# Side chains at an interface: a minibinder for a DUF1934 protein

The starting design is an 82-residue minibinder directed at a DUF1934 domain-containing protein from Butyrivibrio.

Target sequence: MEKKANITVIGIHDRGESSPDTIESKGTCTWDVTDDGTNVIKGDEAKDESGEMVTTSFRITPTRIKMVRKGSFASVMVFEKGVDHVSTYNTPYGAMDMKVKTDILEVTEEKDHLCAHVKYVLEMDGQVTSNSDIKIDIESI

Starting binder sequence: GKVEVLYYVLAPDPRSLEKQFKEAKKVAEEAKKEGYEAHIVIFMVKGKFAIVLYLVPPEVKSEEEIKKAAEEAKEEVRKEVQ

In silico complex, binder last:
Amino acid sequence: MEKKANITVIGIHDRGESSPDTIESKGTCTWDVTDDGTNVIKGDEAKDESGEMVTTSFRITPTRIKMVRKGSFASVMVFEKGVDHVSTYNTPYGAMDMKVKTDILEVTEEKDHLCAHVKYVLEMDGQVTSNSDIKIDIESI
Amino acid sequence: GKVEVLYYVLAPDPRSLEKQFKEAKKVAEEAKKEGYEAHIVIFMVKGKFAIVLYLVPPEVKSEEEIKKAAEEAKEEVRKEVQ
């Protein structure tokens, strides 16, 4: 059942500086549930910090979240507790190996409300860049 | 000739990298309009994204020399950042 929804993503990113950075984004998306129970979230187009158009989508199950960001800075992140996932972070002037190490993945599924909580470590080309705590809140309109 | 690093910035995460890239791109285009062989490279140093704007000497023409110039710019920044 496909429906329109509001999406809020709150991230706390500790990058080895004295204070973590908190980033909140709000927008609209579509929310569909596949026959096998996967939540498919497609965000509307937005501008990234470079001013380029970007789309972000999620595939969410109780044990796995795949986040796809398409644009000039493109990435795929897969969150799965206890499983390190490697992908490529693409930029206009170079690509880097991205490794996601997931410490916590918790998903709450309700008819009109989907919440996910992810804690992970991001490594870029083998170097730890951040420890992140992300909450994704999706509520049908 | 020797590569000249005009400036570099360190971005701690992908969001900051995207923001800083916008400014670096503007400066590179301005340098190209002034006739410089301006180049950008993005790489990791000390857990952060380095965006490096550098000039390549006009006598550097081959693909291999261009790649070497990029590595020289990276190494200069690595030494600076320690």
């Amino acid at each position: 059942m496909e429906k329109k929804a509001n999406i809020t993503v709150i991230g706390i990113h500790d990058r080895g500086e004295s204070s973590p950075d908190t980033i909140e984004s709000k927008g609209t998306c579509t929310w569909d549930v596949t026959d096998d129970g996967t939540n498919v979230i497609k965000g509307d187009e937005a501008k990234d910090e470079s001013g380029e158009m970007v789309t972000t989508s999620f595939r969410i199950t109780p044990t796995r979240i795949k986040m796809v960001r398409k644009g000039s800075f493109a990435s795929v992140m897969v969150f799965e507790k206890g499983v390190d996932h490697v992908s490529t972070y693409n930029t206009p002037y170079g690509a880097m190996d991205m490794k996601v190490k997931t410490d916590i993945l918790e998903v709450t599924e309700e008819k009109d409300h989907l919440c996910a909580h992810v804690k992970y470590v991001l490594e870029m080309d083998g170097q730890v860049t951040s420890n992140s705590d992300i909450k994704i809140d999706i509520e049908s309109i | 000739g020797k590569v000249e690093v005009l400036y570099y910035v360190l971005a701690p995460d992908p969001r900051s990298l995207e923001k800083q890239f916008k400014e670096a791109k503007k400066v590179a285009e301005e340098a190209k309009k002034e006739g410089y062989e301006a180049h950008i490279v993005i790489f990791m140093v000390k857990g952060k994204f380095a965006i490096v704007l550098y000039l390549v000497p006009p006598e550097v023409k081959s693909e291999e020399e261009i790649k070497k110039a990029a590595e020289e710019a990276k190494e200069e920044v690595r030494k600076e950042v320690q």

Nothing here has been measured in a lab: the structures and the effects of all substitutions are computed.

The binder lays its first helix and two strands against the target's strands and loops. Binder residues Pro14, Leu17, Phe21, Ile40, Ile42, Met44 and Phe49 meet a largely nonpolar surface that includes the target's Phe73, Tyr89, Tyr93, Met96 and Met124. Beside this patch, binder Asp13, Arg15 and Glu18 form salt bridges with target Arg15, Glu49 and Arg69, respectively. The backbone of binder Lys46 and Gly47 hydrogen-bonds to target Gln127.

Each design below makes one substitution in the binder and is compared with the baseline, the best design up to that point.

## Pro14→Met

Pro14→Met comes out ahead in the prediction. Proline, at the start of the first helix, touches the target's Tyr89 and Leu122. Methionine keeps Tyr89 and trades Leu122 for the target's Met77 and Met98. Its long, flexible, nonpolar side chain probably fills space that the compact proline ring cannot reach. This design becomes the baseline.

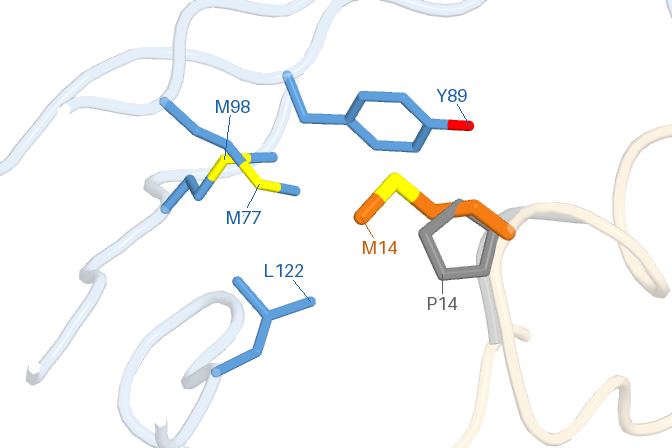
Pro14→Met, with the old side chain in gray, the new one in orange, and target Met77, Tyr89, Met98 and Leu122 in blue. Only one of the repeated predictions is pictured each time, with dashes for its possible hydrogen bonds; the text follows the consensus of the predictions, so the two can differ.

## Phe21→Tyr

With Phe21→Tyr, predicted affinity is essentially unchanged. Phenylalanine sits on the first helix against the target's Phe73, Pro92 and Tyr93. Tyrosine preserves these contacts and also reaches target Ser50. The shared aromatic ring seems to do the work, with the hydroxyl adding little. The baseline keeps phenylalanine.

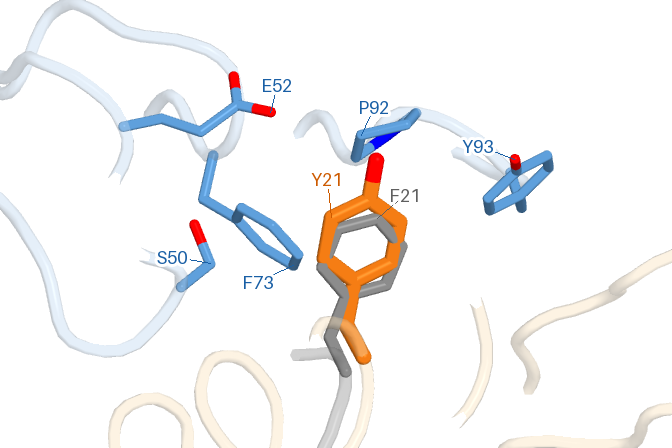
Phe21→Tyr beside target Ser50, Glu52, Phe73, Pro92 and Tyr93.

## Val41→Trp

The calculation disfavors Val41→Trp. Both side chains, on the second strand, only graze target Tyr93, so the contacts do not explain the decline. Neighboring side chains on a strand point in opposite directions, and the bulky indole may crowd the binder's own fold. Valine stays.

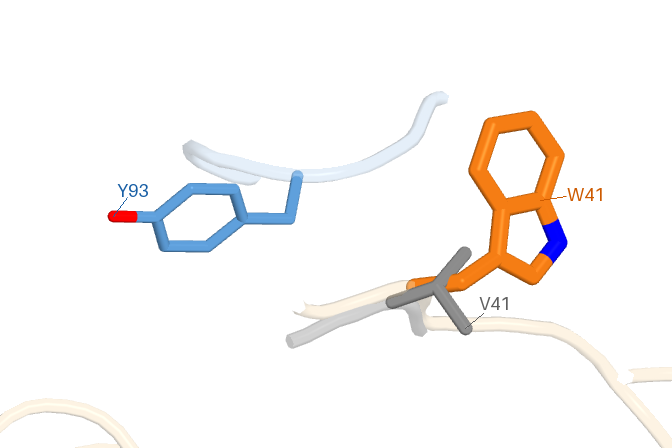
Val41→Trp near target Tyr93.

## Met14→Val

Predicted affinity falls sharply with Met14→Val. Valine still touches target Tyr89 but loses the target's Met77 and Met98, and binder Lys19 loses contact with target Glu49. Being nonpolar is apparently not enough here: valine, like proline, is short, and its branching also suits a helix poorly. Methionine is retained.

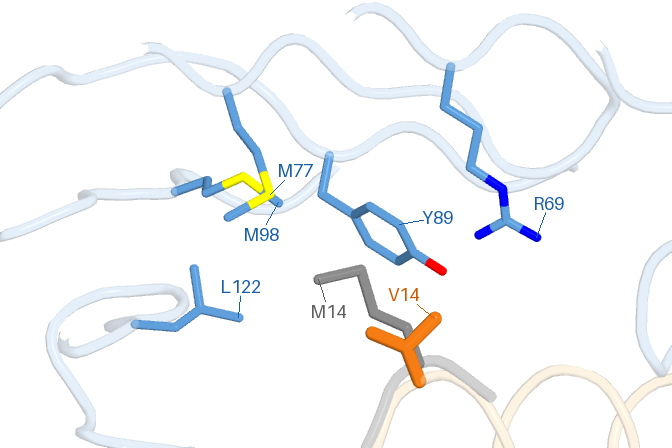
Met14→Val among target Arg69, Met77, Tyr89, Met98 and Leu122.

## Asp13→Lys

Asp13→Lys is far less likely to bind, by the model. Aspartate, in the loop just before the first helix, forms a salt bridge with target Arg15, although it also lies near the like-charged target Asp21. With lysine, the model cannot place the binder reliably, so there are no new contacts to read. Reversing the charge plausibly turns attraction to the arginine into repulsion. Aspartate remains.

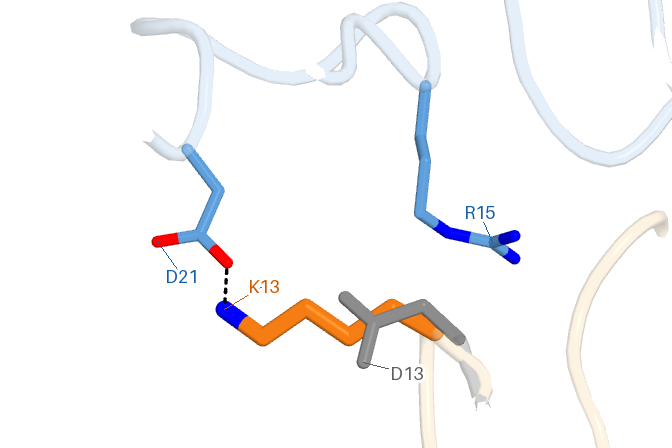
Asp13→Lys with target Arg15 and Asp21.

## Met14→Glu

Met14→Glu comes out far behind in the prediction. Methionine's fit against target Met77, Tyr89 and Met98 gives way to an uncertain binding arrangement. Glutamate has nearly the same reach, but burying its carboxylate among these residues would mean shedding water with little in return. Taken together, the variants suggest that this position needs both length and nonpolar character. The baseline holds.

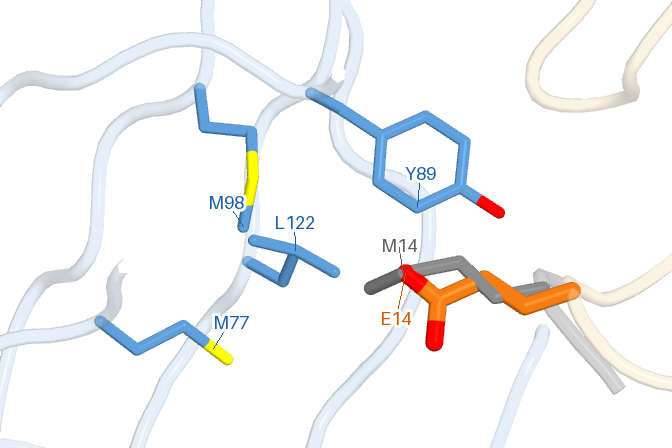
Met14→Glu among target Met77, Tyr89, Met98 and Leu122.

## Ile40→Tyr

Ile40→Tyr finishes about level with the baseline in the prediction. Either residue, on the second strand, rests against target Tyr93, but the surroundings shift. Binder Leu17 exchanges target Phe73 for Tyr93, and binder Phe21 gains contact with target Ser50 and a backbone hydrogen bond to Tyr93. Meanwhile, binder Ile42 loses its backbone hydrogen bond with Tyr93, and binder Met44 leaves target Asp125. The gains and losses appear to cancel, and isoleucine stays.

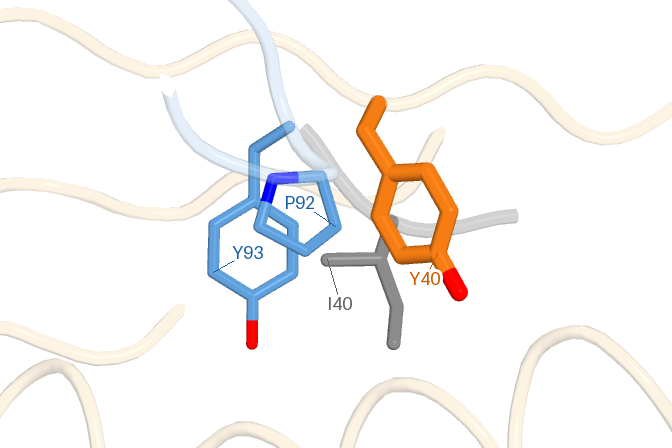
Ile40→Tyr next to target Pro92 and Tyr93.

## Gly47→Asn

Gly47→Asn is favored by the calculation. This position lies in the loop between the second and third strands, and its backbone hydrogen-bonds to target Gln127 both before and after. Elsewhere, binder Ile42 gains contact with target Thr91. Asparagine tolerates many of the turn conformations that glycine adopts while being less flexible, so it may steady the loop, though the contacts do not establish this. Asn47 joins Met14 in the baseline.

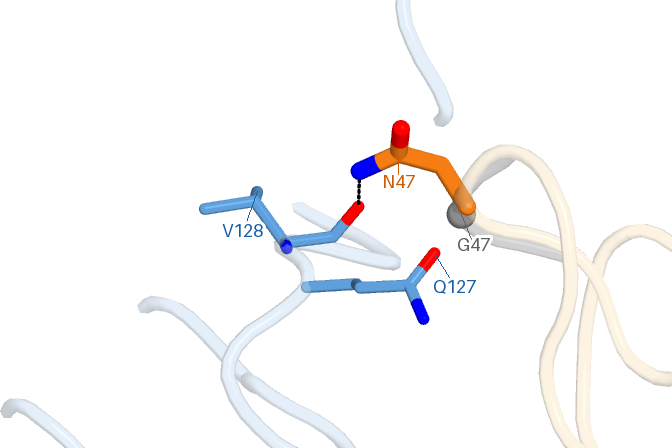
Gly47→Asn near target Gln127 and Val128.

## Ala28→Leu

Predicted affinity rises with Ala28→Leu. Alanine, farther along the first helix, makes no lasting contact with the target, while leucine just brushes target Tyr93. So light a touch hardly explains the gain alone. Leucine suits a helix and may extend the nonpolar rim around the tyrosine or improve the binder's own packing. Leu28 is carried forward.

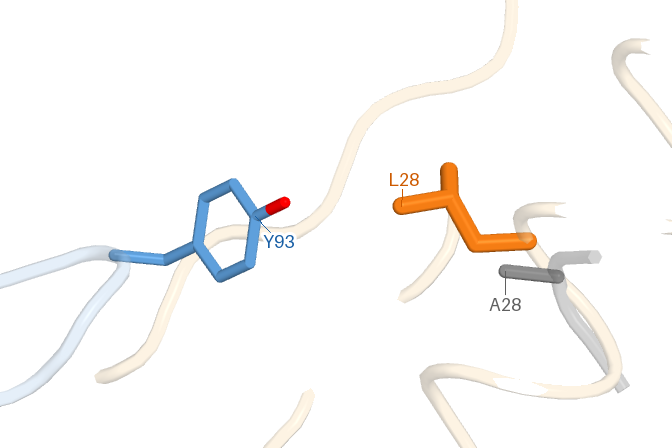
Ala28→Leu near target Tyr93.

## Val60→Ala

The calculation is indifferent to Val60→Ala. Neither residue makes a stable contact with the target from this loop, so trimming the side chain removes nothing from the interface. The baseline keeps valine.

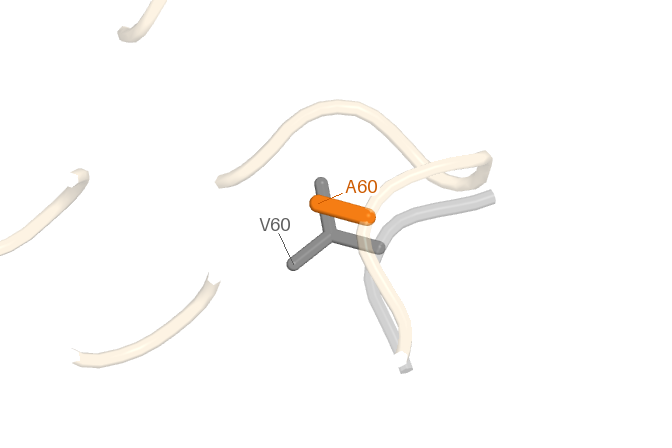
Val60→Ala, with no target residue close enough to be drawn.

## Ile66→Leu

Ile66→Leu is about as likely to bind as the baseline, by the model. The position is on the second helix, away from the target in both designs. Exchanging these isomers preserves size and nonpolar character, which probably leaves the fold undisturbed. Isoleucine is kept.

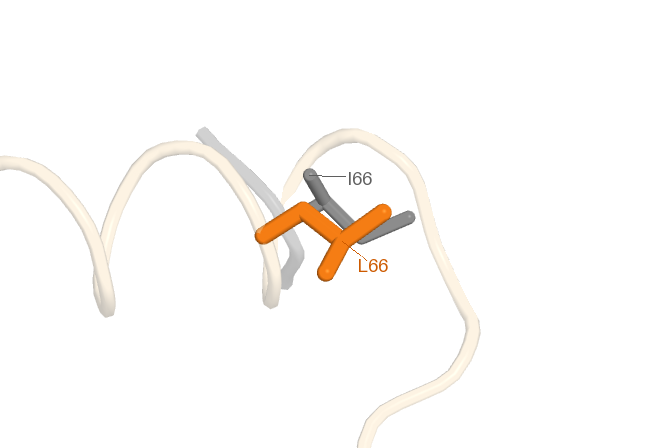
Ile66→Leu, with no target residue within drawing range.

## Ser62→Thr

Predicted affinity holds steady with Ser62→Thr. Both small, hydroxyl-bearing residues sit in a loop clear of the interface, where the added methyl group has no target surface to meet. Serine stays.

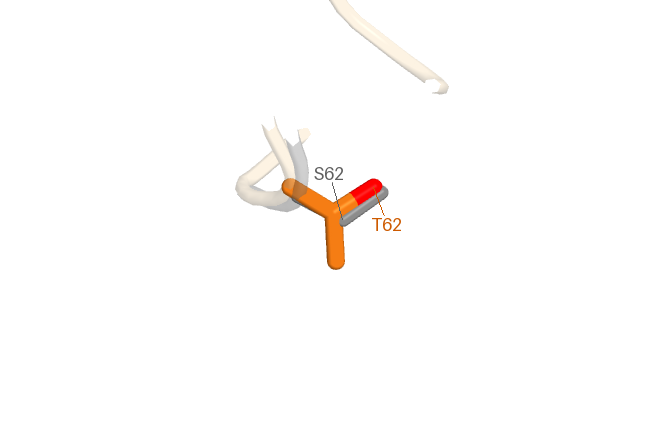
Ser62→Thr, too far from the target for any of its residues to be shown.

## Val45→Ile

Val45→Ile makes no real difference in the prediction. Valine, on the second strand, has a glancing contact with target Gln127, which isoleucine does not maintain. That contact seems dispensable, and both branched side chains suit a strand. The substitution is not adopted.

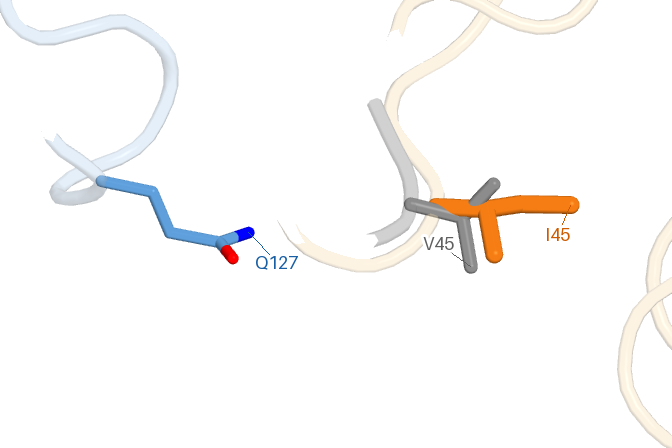
Val45→Ile near target Gln127.

## Phe21→Met

Phe21→Met is less likely to bind, by the model. Methionine keeps the target's Phe73 and Tyr93 but loses Pro92. Elsewhere, binder Glu18 gains a backbone hydrogen bond with target Ser50 and binder Ile42 reaches target Met96, while binder Met14 loses a contact it has in the baseline with target Met124. Since tyrosine is tolerated here and methionine falls behind, a flat aromatic ring probably fits best among the target's rings. Phenylalanine remains.

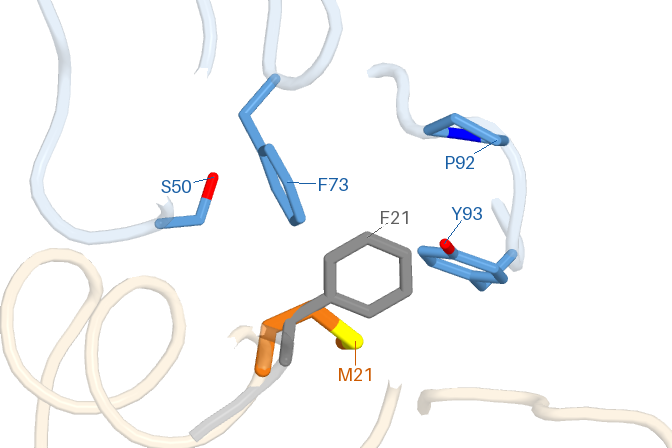
Phe21→Met beside target Ser50, Phe73, Pro92 and Tyr93.

## Ile42→Gln

The calculation strongly disfavors Ile42→Gln. Isoleucine, on the second strand, lies against target Thr91 and Tyr93 and shares a backbone hydrogen bond with the latter. Glutamine hydrogen-bonds to Thr91 and touches target Met96, but gives up both interactions with Tyr93. Binder Glu18 gains a hydrogen bond to target Tyr89, yet binder Met14 loses target Met77 and Met124, and binder Leu17 loses target Phe73. A polar amide here appears to unsettle the wider nonpolar patch, at a cost the new hydrogen bonds do not repay. Isoleucine is retained.

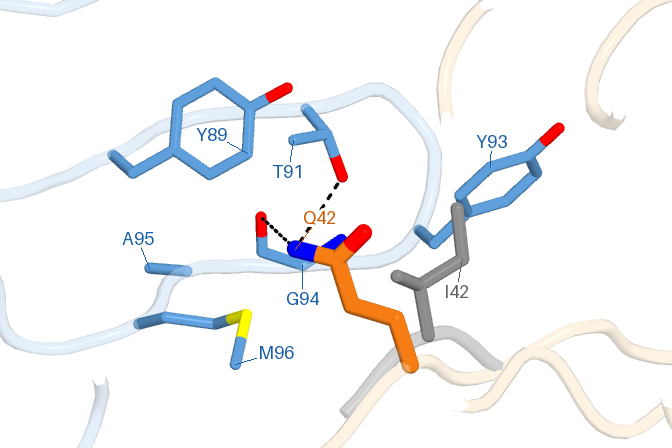
Ile42→Gln with target Tyr89, Thr91, Tyr93, Gly94, Ala95 and Met96.

## Arg15→Lys

Arg15→Lys leaves predicted affinity about where it was. From the first helix, both residues touch target Ile23 and Glu49, but only arginine forms a salt bridge with the glutamate. That particular bridge seems to matter little when a long, positively charged side chain remains. The baseline keeps arginine.

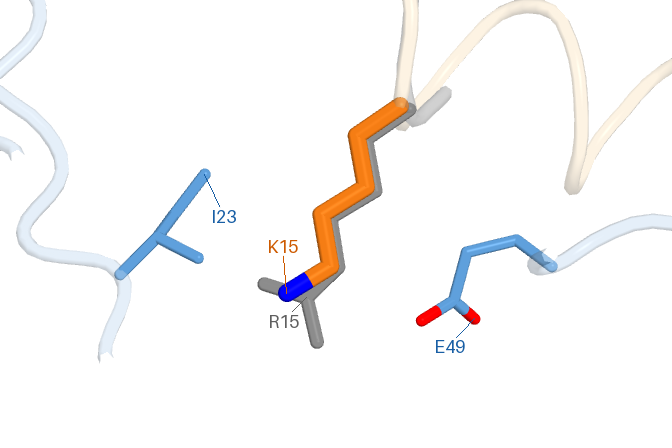
Binder Arg15→Lys next to target Ile23 and Glu49.

## Glu18→Phe

With Glu18→Phe, predicted affinity drops steeply. Glutamate, on the first helix, forms a salt bridge with target Arg69 and a hydrogen bond to the backbone of target Glu49. It also touches the target's Phe73, Glu49 and like-charged Asp48. Phenylalanine can make neither polar bond and instead lies against target Glu52, Ser72 and Phe73. Farther along the helix, binder Phe21, Lys22 and Lys25 lose their contacts with target Pro92, Ser50 and Glu52, respectively, the last a salt bridge. The carboxylate probably helps hold the helix in position. Glutamate stays.

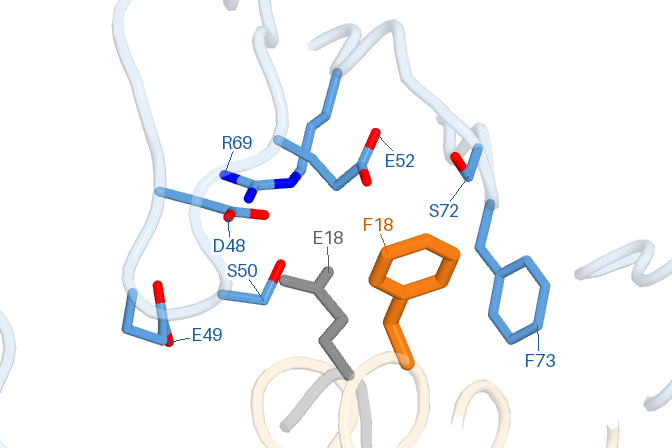
Glu18→Phe among target Asp48, Glu49, Ser50, Glu52, Arg69, Ser72 and Phe73.

## The resulting design

The best design overall is Pro14→Met + Ala28→Leu + Gly47→Asn. It comes out far ahead of the start in the prediction, and its interface is modelled with confidence. In this complex, binder Met14 nestles against target Met77, Tyr89 and Met124.

Final binder sequence: GKVEVLYYVLAPDMRSLEKQFKEAKKVLEEAKKEGYEAHIVIFMVKNKFAIVLYLVPPEVKSEEEIKKAAEEAKEEVRKEVQ

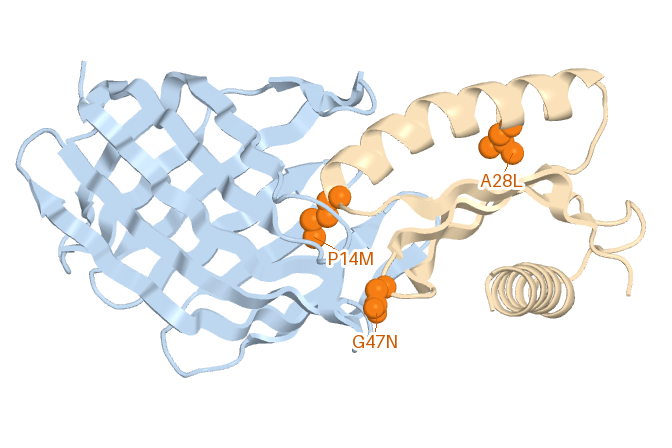
The whole final complex, with the target in pale blue, the binder in pale orange, and the side chains that differ from the start as orange spheres.

## What this target wants from a binder

The predictions favor a well-filled nonpolar center. On the binder, that means a long nonpolar side chain at position 14, reaching target Met77 and Tyr89; an aromatic ring at 21, against target Phe73, Pro92 and Tyr93; and isoleucine at 42, beside target Thr91 and Tyr93. Binder Leu17, Met44 and Phe49 complete this surface, though they are untested, and position 40 accepts isoleucine or tyrosine.

Around that center, the predictions favor acidic residues at binder positions 13 and 18, paired with target Arg15 and Arg69, even with target carboxylates nearby. Binder position 15 takes arginine or lysine. Leucine at 28 and asparagine at 47 each help, for less certain reasons, while modest changes at 45, 60, 62 and 66 offer nothing.

The changes to avoid, by the same calculations, are a short or charged side chain at binder position 14, losing the ring at 21, a polar amide at 42, tryptophan's bulk at 41, a positive charge at 13, and an aromatic ring in place of the acid at 18.